# A minibinder for phosphohistidine phosphatase

A tryptophan sits in a loop of our target, a phosphohistidine phosphatase from Alphaproteobacteria, offering a broad aromatic surface among polar and charged neighbours.

Target sequence: MLTLYVMRHAKSSWDDLDLNDFDRPLSKRGRQNAKLMGKIMKNKRMFFDFAYISGSQRTIETFKYIKNLNLKKKKIKKDHYLASPKLLLESIQSTKDKYQSILILNHEPAVKILIKKFCYGSNKNNKILDSKFSTAAIATIIFKKLSWKHVQFGDGLLDGFIKPKDFY

Starting binder, 66 residues: MEITPQQLREATAEFRRIQSKITPDMPSGEVRKVYNEIKALVKKLFARFPSPRSKQLIRDAAELFT

All structures and binding effects here come from prediction, so treat them as plausible guesses and not as measurements.

That tryptophan is the target's W14, and the binder's second and third helices both meet it. Helix 3 also reaches the target's K11, S12 and R24, while helix 2 runs past its L17 and L82. Each step changes the best design so far, the parent, and is compared with it.

## Helix 3 and the basic patch

What happens with D to R at position 60, in helix 3? The substitution is predicted to weaken binding. The binder's D60 forms a salt bridge with the target's K11, and arginine would set one positive charge against another. Repulsion is only an inference, since the variant cannot be placed reliably on the target.

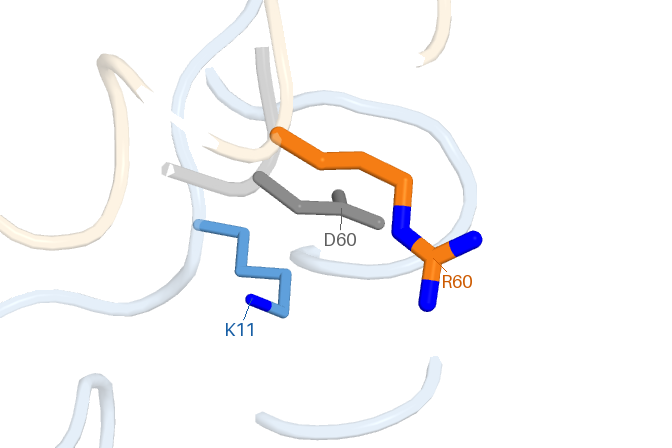
D to R at position 60 beside the target's K11, with the old side chain gray, the new one orange and target residues blue. Only one of the repeated predictions is pictured each time, with dashes for its possible hydrogen bonds; some don't hold up in repeat predictions, and the text doesn't count them.

How about R to E at position 32, in helix 2, with E to Y at position 63, in helix 3? Together they are predicted to be harmful. The binder's R32 only grazes the target's Y81 and L82, but E63 hydrogen-bonds to its S12 and W14 and pairs with its R24. No dependable pose emerges, and either change could be responsible.

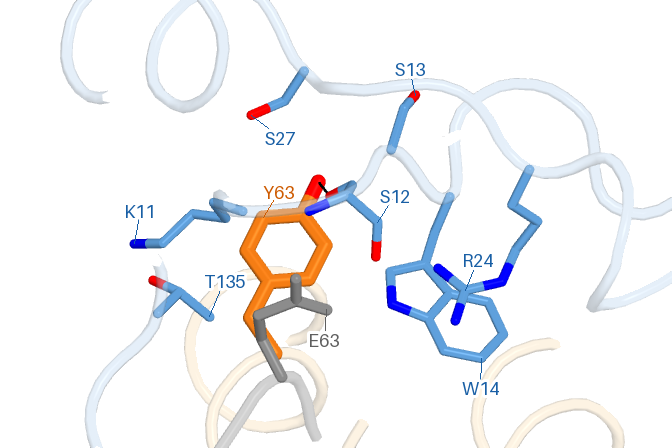
E to Y at position 63, with the target's K11, S12, W14 and R24.

What does E to W at position 63 do alone? Predicted binding weakens, and the binder's placement is uncertain. A bulky, neutral indole presumably cannot stand in for a carboxylate that accepts hydrogen bonds and balances a positive charge.

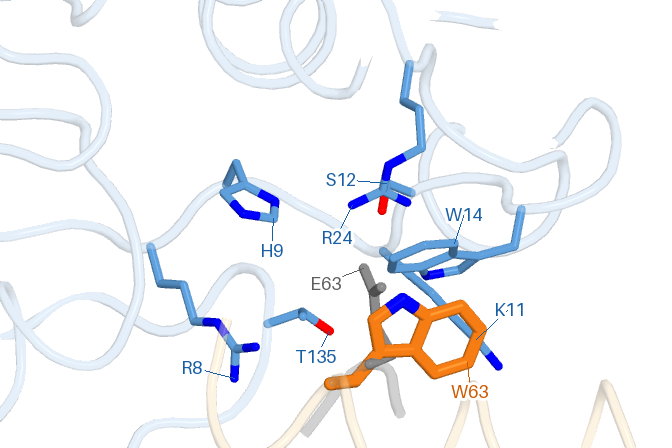
E to W at position 63, among the target's R8, S12, W14 and R24.

And E to D at position 63? This too is predicted to be harmful, with no trustworthy pose. Aspartate keeps the charge but is one carbon shorter, which suggests that reach matters here.

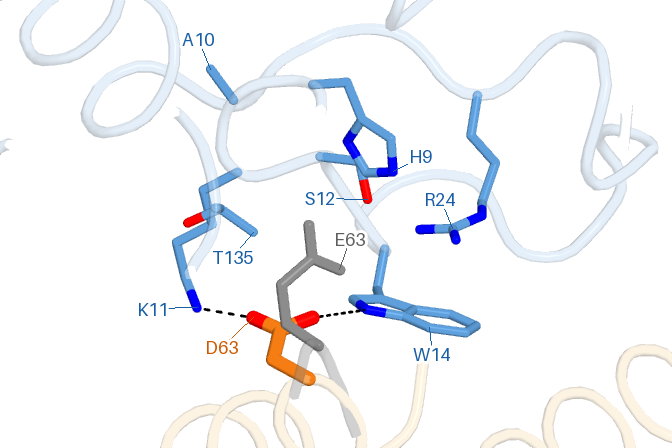
E to D at position 63, near the target's K11, S12, W14 and R24.

## Around the tryptophan loop

What follows from K to L at position 43, in helix 2, plus L to F at position 64, in helix 3? The pair is expected to weaken binding. In the parent, K43 rests against the target's L17, and L64 against its K132. The variant has no clear placement, so its contacts cannot explain the result.

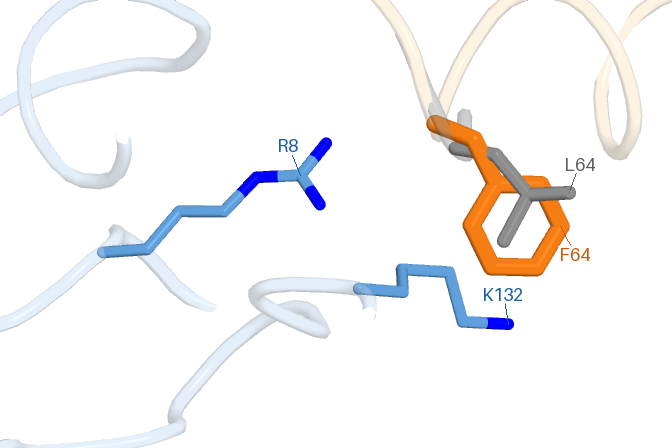
L to F at position 64, with the target's R8 and K132.

How does R to F at position 59, in helix 3, fare? It is predicted to strengthen binding, and this variant becomes the parent. Arginine lies against the target's W14 and forms a salt bridge with its D15. Phenylalanine gives up that bridge and nestles among the target's S12, S13, W14 and R24, where a flat ring plausibly suits the indole and guanidinium groups. The binder also shifts: its loop residues P24 and M26 gain hydrogen bonds to the target's K86 and S84, while its S28 and V31 leave the target's L82.

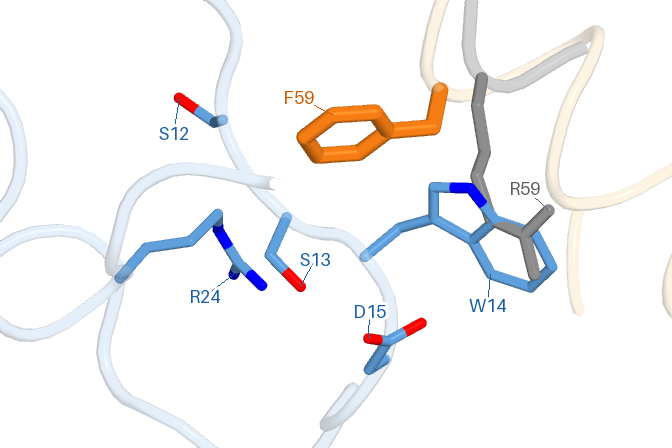
R to F at position 59, with the target's S12, S13, W14, D15 and R24.

## Helix 2, helix 3 and the tail

What comes of Y to L at position 35, in helix 2, with T to R at position 66, the binder's last residue? Binding is predicted to weaken sharply. The binder's Y35 lies against the target's L82 and P109, and both Y35 and T66 hydrogen-bond to the backbone of its E108. Leucine lacks tyrosine's hydroxyl, and arginine adds charge near a basic patch, but without a reliable pose both explanations remain tentative.

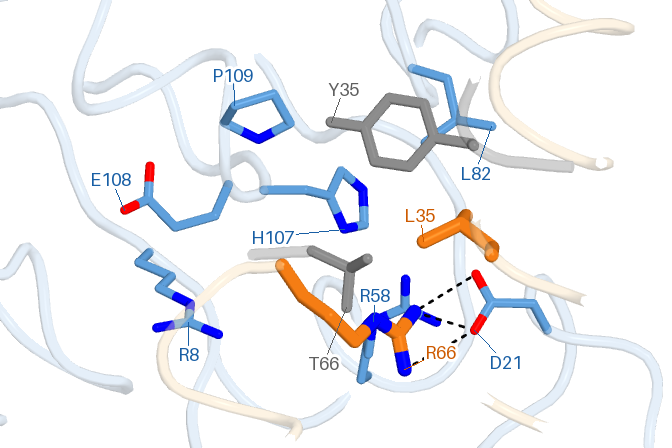
Y to L at position 35 and T to R at position 66, with the target's R8, L82, E108 and P109.

What about Y to H at position 35 with T to Y at position 66? This combination is predicted to be harmful. The binder's H35 still meets the target's L82, and Y66 makes a backbone hydrogen bond to its R8. Neither keeps its bond to the target's E108, which may be the cost.

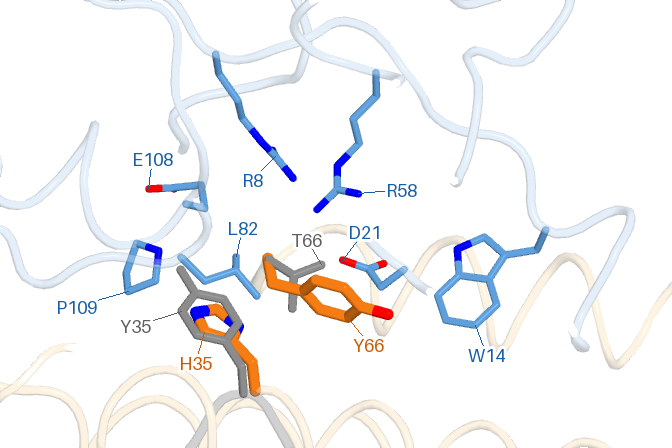
Y to H at position 35 and T to Y at position 66, with the target's R8, L82 and E108.

Does Q to E at position 56, in helix 3, make a difference? It is predicted to weaken binding. The parent's glutamine leans on the target's W14, whereas glutamate finds no lasting partner. Their shapes are similar, so the added charge is the likely problem.

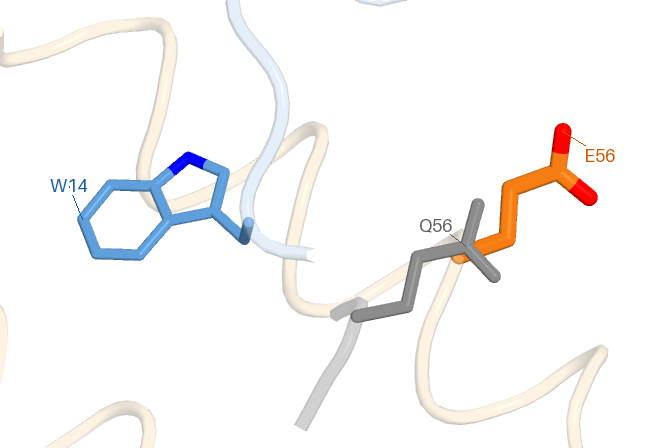
Q to E at position 56, beside the target's W14.

Where do Y to N at position 35 and E to W at position 63 lead? They lead to weaker predicted binding. The binder adopts a different pose, with N35 making no persistent contact and W63 lying against the target's P109, having lost glutamate's links to R8, K11 and S12. The original pair probably helps set the binder's orientation.

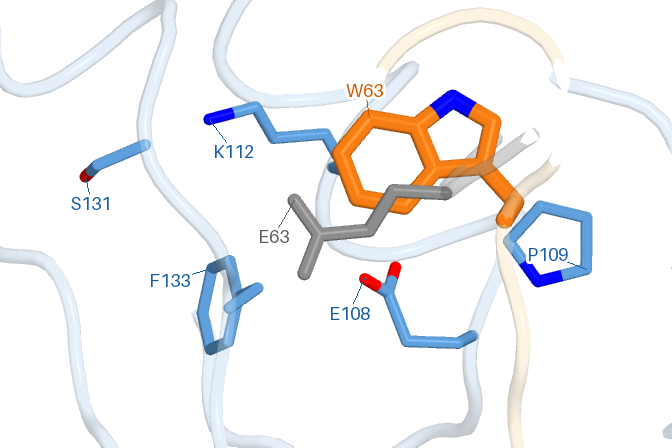
E to W at position 63, with the old binder laid onto the new pose near the target's E108, P109 and F133.

## The binder's loop and helix 3

What should we expect from M to H at position 26, in the loop before helix 2, with L to Q at position 64? The pair is predicted to be helpful, and both substitutions are carried forward. Position 26 trades a backbone hydrogen bond to the target's S84 for contact with its P85. Q64 settles against the target's K132, which leucine only skims in this parent. Elsewhere, the binder's D25 gains a salt bridge to the target's K117 and V31 meets its L82 and P109, though Q19 and P24 lose contacts. Neither substitution can be credited alone.

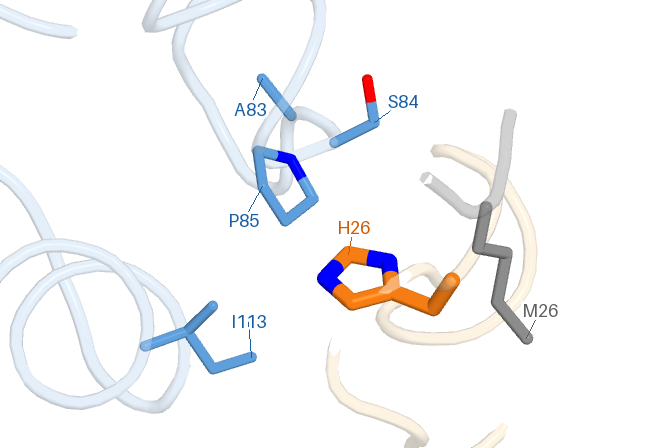
M to H at position 26, with the target's A83, S84, P85 and I113.

How do D to S at position 25, in the same loop, and E to N at position 63 turn out? They are predicted to be very harmful. The binder's N63 keeps hydrogen bonds to the target's S12, but position 63 loses its salt bridge to the target's K11, as position 25 does to K117. Neutral polar groups seem a poor replacement for one or both charges.

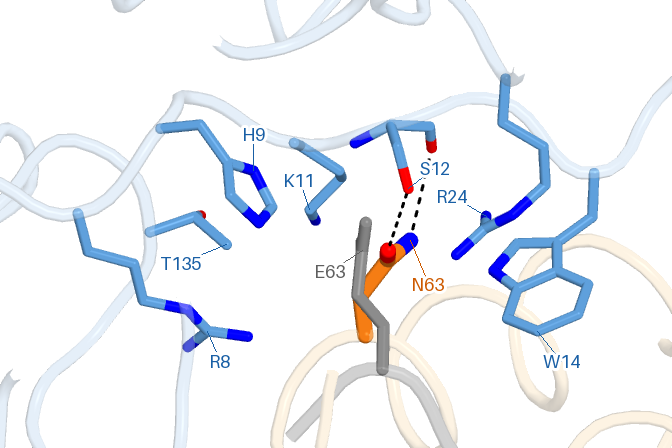
E to N at position 63, among the target's R8, K11, S12 and T135.

What does F to W at position 59 bring? It is predicted to be harmless but no real help, so the parent keeps phenylalanine. Tryptophan retains contact with the target's S13, W14 and R24 and adds a hydrogen bond to its S12 backbone. Either ring apparently serves.

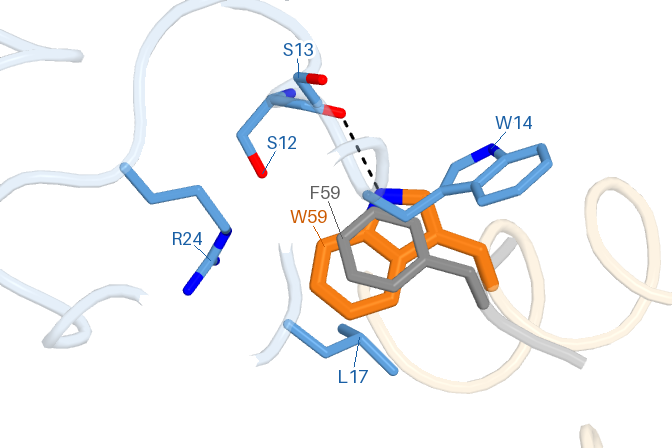
F to W at position 59, with the target's S12, S13, W14 and R24.

What if the acids swap, D to E at position 60 and E to D at position 63? Modelled binding weakens. The binder's E60 touches the target's K11 without a salt bridge, while D63 loses K11, T135 and the bond to the S12 backbone. Net charge is unchanged, so placement of the carboxylates appears to matter.

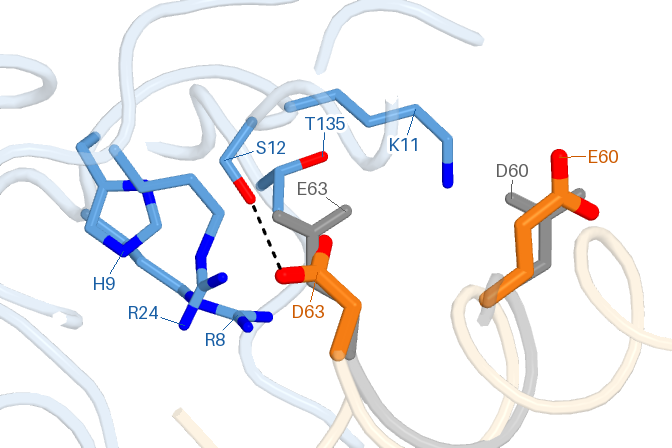
D to E at position 60 and E to D at position 63, with the target's K11, S12 and T135.

And D to L at position 25, by itself? A large loss of binding is predicted. Leucine finds no stable contact to replace the salt bridge with the target's K117, and the binder's V31 and E63 also lose interactions. This single substitution suggests that the loop's acid helps seat the wider interface.

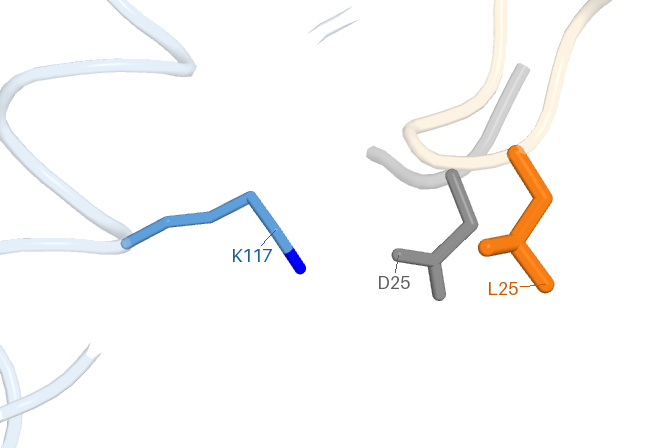
D to L at position 25, beside the target's K117.

## The edge near L17

What is the effect of K to H at position 43 with F to I at position 65, in helix 3? The pair is predicted to weaken binding greatly. In this parent, K43 lies along the target's L17 and pairs with its D18; the shorter, mostly neutral histidine merely brushes L17. Position 65 hardly meets the target either way, though it could matter to the binder's own fold.

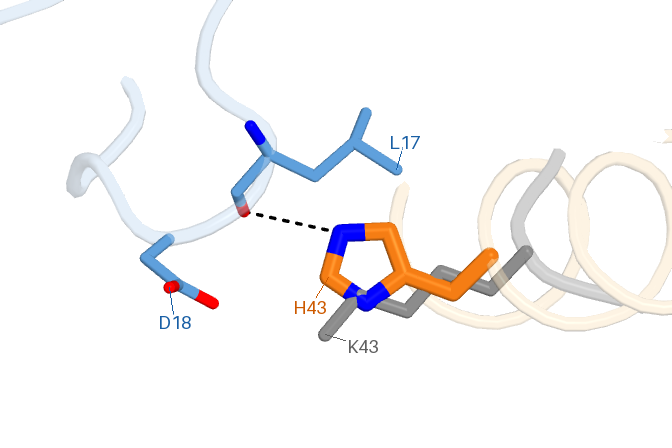
K to H at position 43, with the target's L17 and D18.

How does F to T at position 46, in helix 2, compare? It is predicted to strengthen binding and is kept. Phenylalanine presses against the target's W14 and L17, whereas threonine only just reaches L17. Meanwhile the binder's E63 loses the target's K11 but gains a hydrogen bond to W14, and its T66 picks up the target's W14 and R24. The local contacts do not explain the gain; perhaps less bulk lets the tail settle closer.

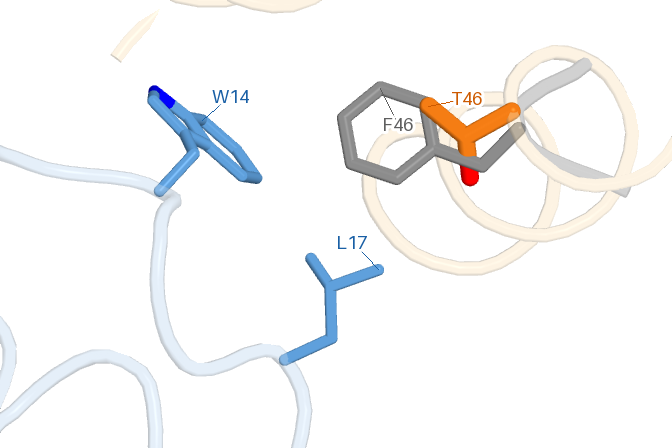
F to T at position 46, with the target's W14 and L17.

## The whole interface

The best design carries H26, T46, F59 and Q64, and is predicted to bind far more strongly than the start, with a confidently modelled interface.

Its sequence: MEITPQQLREATAEFRRIQSKITPDHPSGEVRKVYNEIKALVKKLTARFPSPRSKQLIFDAAEQFT

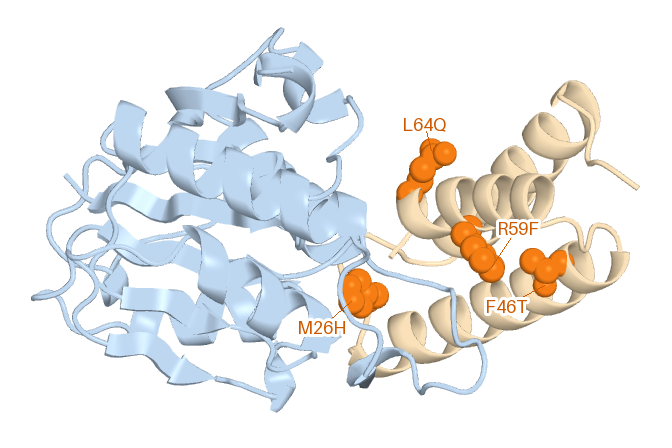
The whole final complex, with the target pale blue, the binder pale orange and side chains that differ from the start as orange spheres.

So what does this target want? The predictions favor well-placed acids on the binder: glutamate at 63 for the target's S12, W14 and R24, aspartate at 60 for its K11, and aspartate at 25 for its K117. Around the target's W14 they favor an aromatic ring at 59, neutral glutamine at 56 and the smaller threonine at 46. The binder's Y35, K43 and T66 look worth keeping, as do H26 and Q64, although that evidence comes from paired substitutions.

The predictions argue against shortening the side chain at 63 or making it aromatic, reversing the charge at 60, adding an acid at 56, and putting a hydrophobic side chain at 25.